Biochemist: The target is the ascorbate-specific PTS system EIIA component from Mycoplasmatota, possibly just one domain of it: MSNLFNPKMTKYVNDKLDWVEVINKGVEILVENGYAKQTLADAILESTKQFGAYYVLERGLALLHAAPGDYALKNGTSVMILDDFVRFNNQEDKEARIIVTLSAVDSSSHLNILQEFSHYFMNDEFKKEILQVKNIEEFWNLIDKYKA

The starting binder is: MLEREVEEAIRAGDLQRARELFFVLAVHSLGPHGAQVYGVARKIIKEKIPPEEARRLVRDFSREFRERLGPEVDDVLRALRKYVEAELEKRAQ

Here is the predicted structure of the unmutated complex.
């Protein structure tokens, strides 16, 4: 079982959401499962005002995260695969459909999650394939194909 | 510690591994600020910025970033420089 991907917190999302709704929903999944408080979404939005959509790491991929704070209860992620790309903060170059939302309790205990994240998402072949996924079953098949 | 692993990956010629480790170091150490550092490196590489301009961009970014955030960012900035240099050297081959 992956430290990064929890089946209960990994969803294919068909709904049309704007970028604020995406952030709120990504955090909501964590909240529903006891990983974070909803104020994590406020922290990400506040950081967006200061830094722009920093969490859109490359086209297609966002790692929603914020500075340490009381809103993180357990280390973990939610994952949403959106049916369409969403443009964040009205920034033309900040579009994504793979949305990973990170809850991290402290600076040291989430390292394994980031390492697993980089294994998948810094692999350009995986990145190309994940952007073509059309449902949750295809997502899991692809994760299995690339698991270390 | 992660900085040394970035260096080891570079010495091994494993730039993909170096990229992964650099990302982890930056985000783990600095959160949102770390995403900015990773972004500078990726912009230089993806836009194929010429080596002299790339080195100037890294130097200028690093000076401003360190001035704003203090010495705790030194590990991340050293990794930025080493990773970008390794990518520039690979491009020249």
């Amino acid at each position: 079982m992956s430290n990064l991907f929890n089946p209960k917190m990994t969803k294919y999302v068909n709904d049309k959401l704007d970028w604020v709704e995406v952030i709120n929903k990504g955090v909501e999944i964590l909240v529903e499962n006891g990983y974070a408080k909803q104020t994590l979404a406020d922290a990400i939005l506040e950081s967006t005002k200061q830094f722009g959509a920093y969490y859109v790491l490359e086209r297609g991929l966002a790692l929603l995260h914020a500075a340490p704070g009381d809103y993180a209860l357990k280390n973990g992620t939610s994952v949403m695969i959106l049916d369409d790309f969403v443009r964040f903060n009205n920034q033309e170059d900040k579009e994504a459909r793979i949305i990973v939302t990170l809850s991290a309790v402290d600076s040291s205990s989430h390292l394994n999650i980031l390492q697993e994240f980089s294994h998948y998402f810094m692999n350009d072949e995986f990145k190309k394939e994940i952007l073509q996924v059309k449902n949750i079953e295809e997502f899991w098949n692809l994760i299995d194909k690339y698991k270390a | 510690m992660l900085e040394r692993e970035v260096e080891e990956a570079i010495r091994a010629g494993d730039l993909q591994r170096a990229r992964e480790l650099f990302f982890v170091l930056a985000v783990h150490s600095l959160g949102p600020h770390g995403a900015q550092v990773y972004g500078v490196a990726r912009k230089i590489i993806k836009e194929k910025i010429p080596p002299e301009e790339a080195r100037r961009l890294v130097r200028d970014f690093s000076r401003e970033f360190r001035e704003r955030l203090g010495p705790e960012v030194d590990d991340v900035l050293r990794a930025l420089r080493k990773y970008v240099e390794a990518e520039l050297e690979k491009r020249a081959q």

Structural biologist: Every structure and every effect on binding we discuss comes from computation rather than experiment.

Biochemist: In the binder's third helix, Ala35 rests against the target's Tyr54. What does A35S do?

Structural biologist: It brings a predicted gain. Serine keeps that contact and hydrogen-bonds to the target's His65, probably the benefit of adding a hydroxyl with little bulk. This mutant becomes the parent sequence.

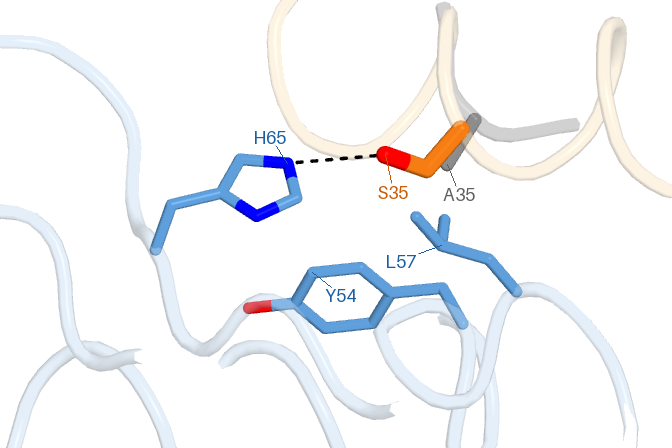
A35S near the target's Tyr54, Leu57 and His65, with the old side chain gray, the new one orange and target residues blue. The close-ups each come from a single predicted structure, whose polar contacts are dashed; a bond that most other predictions lack is treated as absent in the text.

Biochemist: Arg19, in the binder's second helix, forms salt bridges with the target's Glu58 and Asp124, touches Met122 and hydrogen-bonds to its backbone. What about R19Y?

Structural biologist: Predicted binding is much weaker. Tyrosine retains only the Met122 contact, suggesting that a neutral ring cannot replace a positive charge between two acids.

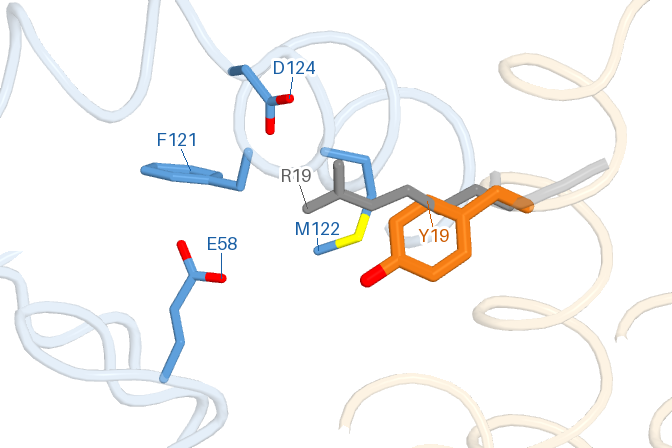
R19Y with the target's Glu58, Phe121, Met122 and Asp124.

Biochemist: The binder's Lys46, in helix three, pairs with the target's Glu58 and lies near its Lys127. And K46R?

Structural biologist: The modelled interaction gets weaker. Arginine keeps the charge but only grazes Glu58, perhaps because its broader tip fits poorly there.

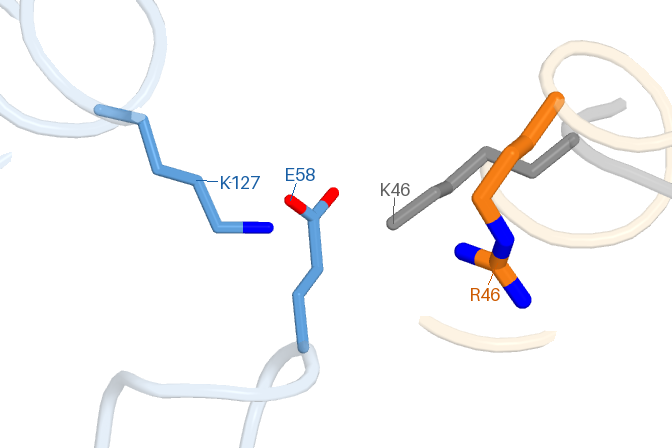
K46R with the target's Glu58 and Lys127.

Biochemist: The next mutant combines K46M with H28F. His28, in helix two, contacts the target's Ser107 and Leu111 and hydrogen-bonds to the Ser107 backbone.

Structural biologist: That is a large predicted loss. Phenylalanine shifts to the target's Leu102, His110 and Leu114, while methionine merely brushes Asp124. Both positions lose their polar bonds, and the binder's Gln16 and Arg19 lose some too. That may be the cost, but neither mutation can be singled out.

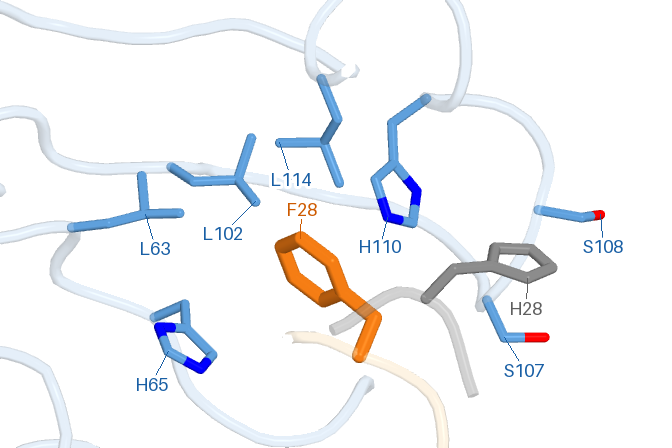
H28F with target residues including Leu102, Ser107, His110 and Leu114.

Biochemist: Glu20, in the binder's second helix, lies against the target's Ser118 and Met122. How does E20L fare?

Structural biologist: It is predicted to be very damaging. The binder has no reliable placement in this model, so I cannot assign contacts or a cause.

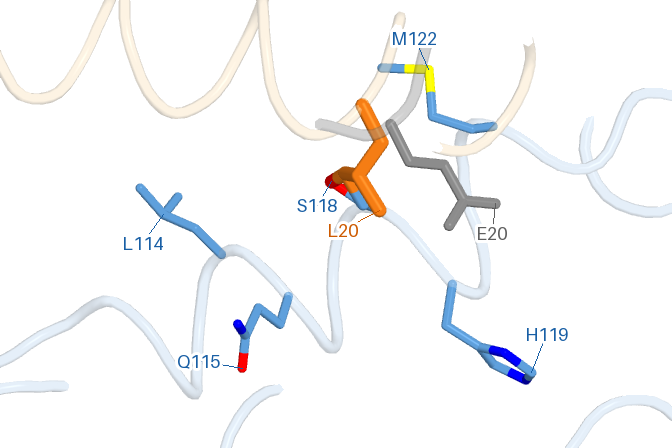
E20L with target residues including Ser118, His119 and Met122.

Biochemist: What about G39S with R42Q, both in helix three? Gly39 hardly reaches the target's Leu57, and Arg42 forms a salt bridge with its Glu58.

Structural biologist: The predicted effect is positive. Ser39 hydrogen-bonds to the Leu57 backbone, while Gln42 only skims Glu58. The binder's Tyr38 gains a hydrogen bond to Glu58, and its Lys46 a salt bridge to Asp124. These may outweigh the lost charge pair, though the credit cannot be divided. Both mutations join the parent sequence.

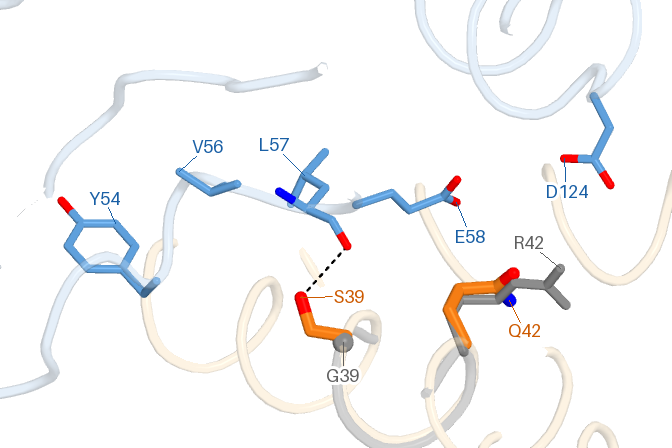
G39S and R42Q with target residues including Leu57, Glu58 and Asp124.

Biochemist: Then R19E with H28R? Arg19 still holds the target's two acids and Met122, and His28 now touches just Leu111.

Structural biologist: The modelled interaction becomes far weaker. Arg28 keeps the Leu111 contact, but Glu19 retains only Met122. Placing an acid near Glu58 and Asp124 is a plausible cause, although the pairing leaves that unproven.

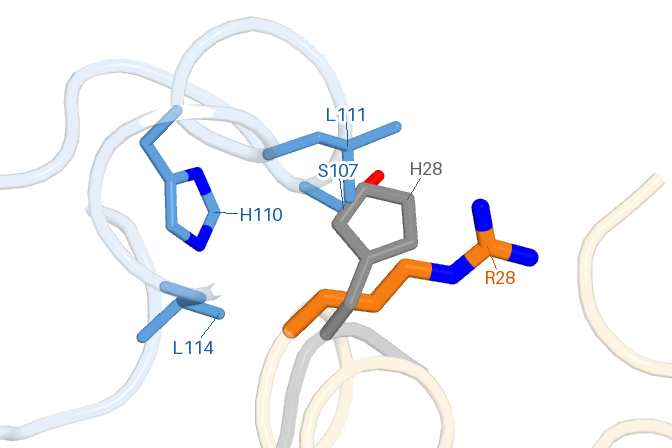
H28R with the target's Ser107, His110, Leu111 and Leu114.

Biochemist: And R19H alone, at that same site between the acids?

Structural biologist: A large predicted loss follows. Histidine touches Met122 without either salt bridge or the backbone hydrogen bond. All three replacements suggest that this position needs arginine's reach and charge.

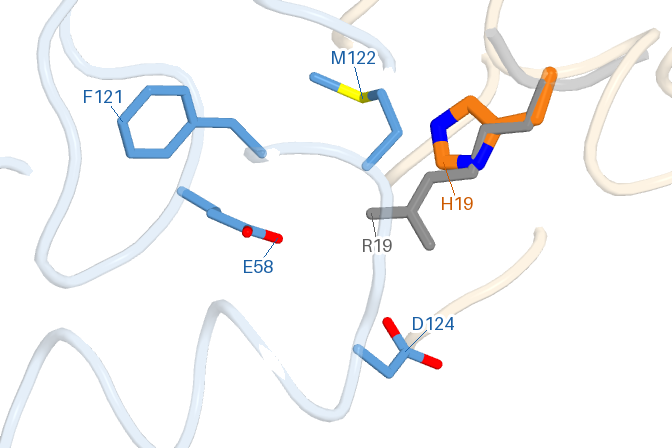
R19H with the target's Glu58, Phe121, Met122 and Asp124.

Biochemist: The binder's Gln16, in helix two, hydrogen-bonds to the target's Met122 backbone. What happens with Q16F?

Structural biologist: Predicted binding weakens sharply. The ring lies against Met122 and Asn123 but cannot make that bond. The binder's Arg19 and Tyr38 also lose their bonds to Glu58, so its bulk may disturb the surrounding polar network.

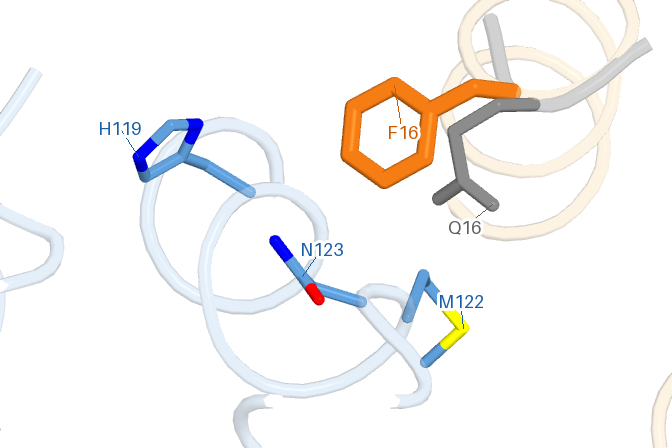
Q16F with the target's His119, Met122 and Asn123.

Biochemist: E20D shortens the side chain facing the target's Ser118 and Met122. With what result?

Structural biologist: The predicted effect is strongly negative. Aspartate hydrogen-bonds to Ser118 but loses Met122, while the binder's Gln16 loses its hydrogen bond and Arg19 its Glu58 bridge. Keeping the charge is apparently not enough.

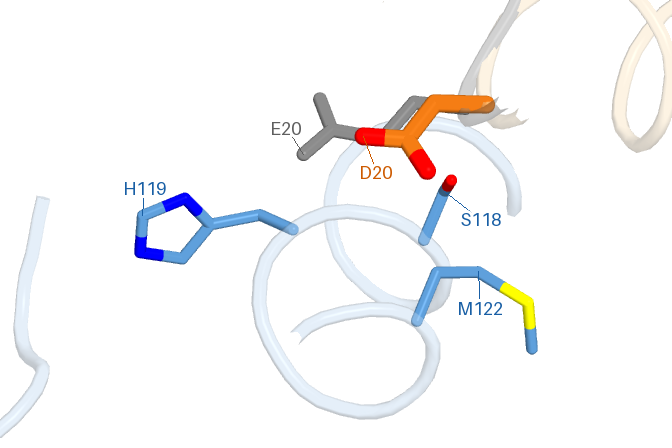
E20D with the target's Ser118, His119 and Met122.

Biochemist: Pro32, in the binder's third helix, contacts the target's Tyr54, His65 and Ala66. What of P32I?

Structural biologist: It is predicted to be advantageous. Isoleucine keeps all three and adds Phe51, probably because its branched hydrocarbon covers this aromatic patch better. The binder's Ser39 also settles against Leu57, although Lys46 loses its Glu58 bridge. This is the new parent sequence.

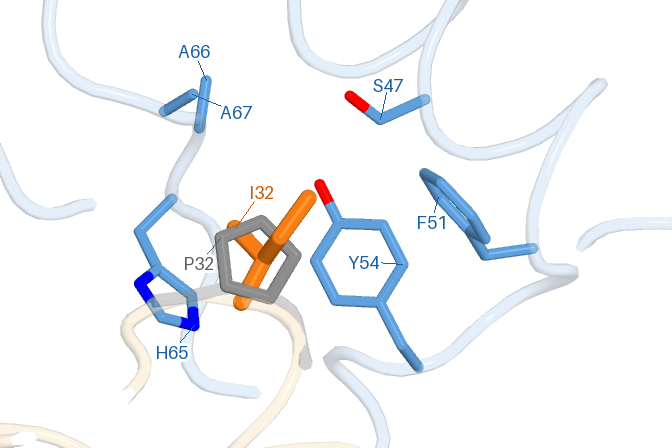
P32I with target residues including Phe51, Tyr54, His65 and Ala66.

Biochemist: How about E20Y, replacing the glutamate beside the target's Ser118 and Met122?

Structural biologist: Predicted binding is far weaker. Tyrosine keeps both contacts and adds the target's Gln115, so the contacts do not explain the result.

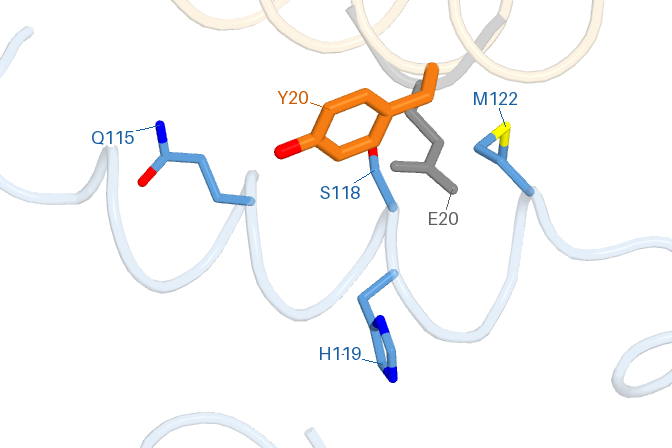
E20Y with the target's Gln115, Ser118, His119 and Met122.

Biochemist: Gln36, in the binder's third helix, only brushes the target's Tyr54. And Q36A?

Structural biologist: It is predicted to be tolerated, with no clear change. Alanine is just as peripheral, so the glutamine probably contributes little. The parent sequence stays.

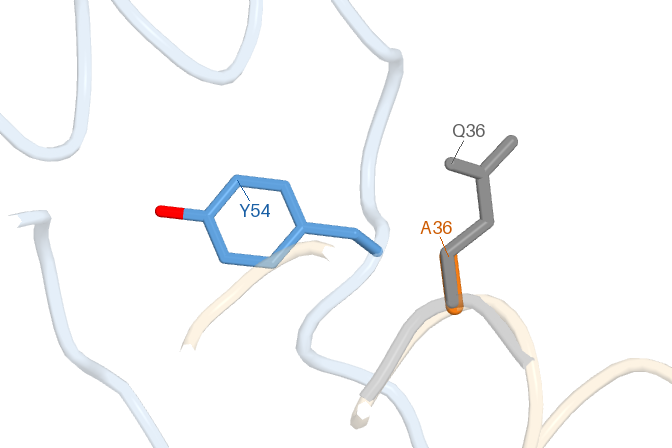
Q36A with the target's Tyr54.

Biochemist: What does E20P do where glutamate meets the target's Ser118 and Met122?

Structural biologist: The predicted effect is about neutral, and it is not kept. Proline holds both contacts, though the binder's Gln16 and Arg19 lose their hydrogen bonds to the Met122 backbone. So neither those bonds nor the charge at position 20 seems indispensable. Why proline is tolerated when leucine, aspartate and tyrosine are not remains unclear.

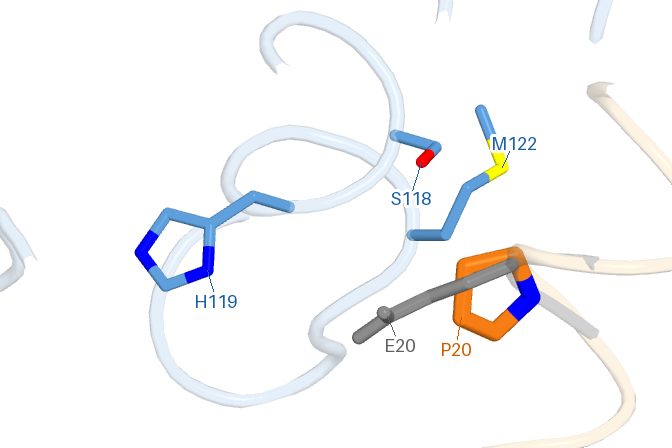
E20P with the target's Ser118, His119 and Met122.

Biochemist: The binder's Lys43, in helix three, forms a salt bridge with the target's Asp93. What about K43Q?

Structural biologist: The modelled interaction is essentially unchanged. Glutamine makes only marginal contact with Asp93, and the binder's Gln16 picks up Asn123. The bridge may be worth little, as is common for solvent-exposed pairs. Lysine stays.

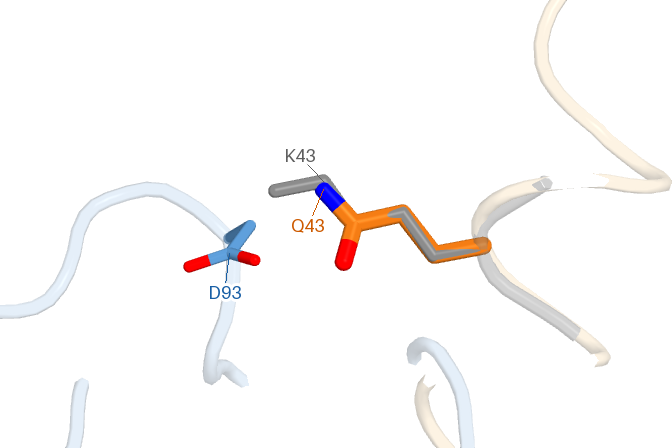
K43Q with the target's Asp93.

Biochemist: Which design is best overall?

Structural biologist: The one carrying P32I, A35S, G39S and R42Q. Its predicted binding is far stronger than the starting binder's, and its interface is modelled with confidence: MLEREVEEAIRAGDLQRARELFFVLAVHSLGIHGSQVYSVAQKIIKEKIPPEEARRLVRDFSREFRERLGPEVDDVLRALRKYVEAELEKRAQ

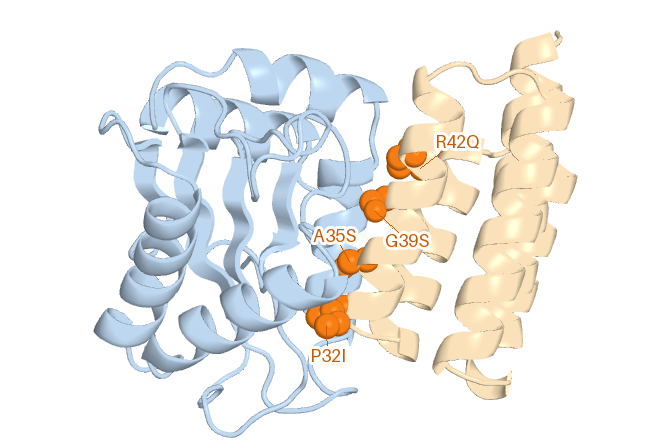
The final complex, with the target pale blue, the binder pale orange and side chains that differ from the start as orange spheres.

Biochemist: What does this target want from a binder?

Structural biologist: In helix two, the predictions favor a long, positive arginine at 19 by the target's Asp124 and Met122, glutamine over an aromatic ring at 16, and glutamate at 20, with proline tolerated. The binder's Phe23, Val27 and Tyr38, all left unmutated, cover a hydrophobic surface that includes the target's Leu57, Leu114, Phe117 and Met122.

In helix three, they favor branched, hydrophobic isoleucine at 32 against the target's Phe51 and Tyr54, a small hydroxyl at 35 for His65, and serine at 39 together with glutamine at 42 beside Leu57 and Glu58. Positions 36 and 43 appear forgiving.

They argue against replacing Arg19, against leucine, aspartate or tyrosine at 20, and against arginine at 46. His28 is best left alone, though it changes only in double mutants.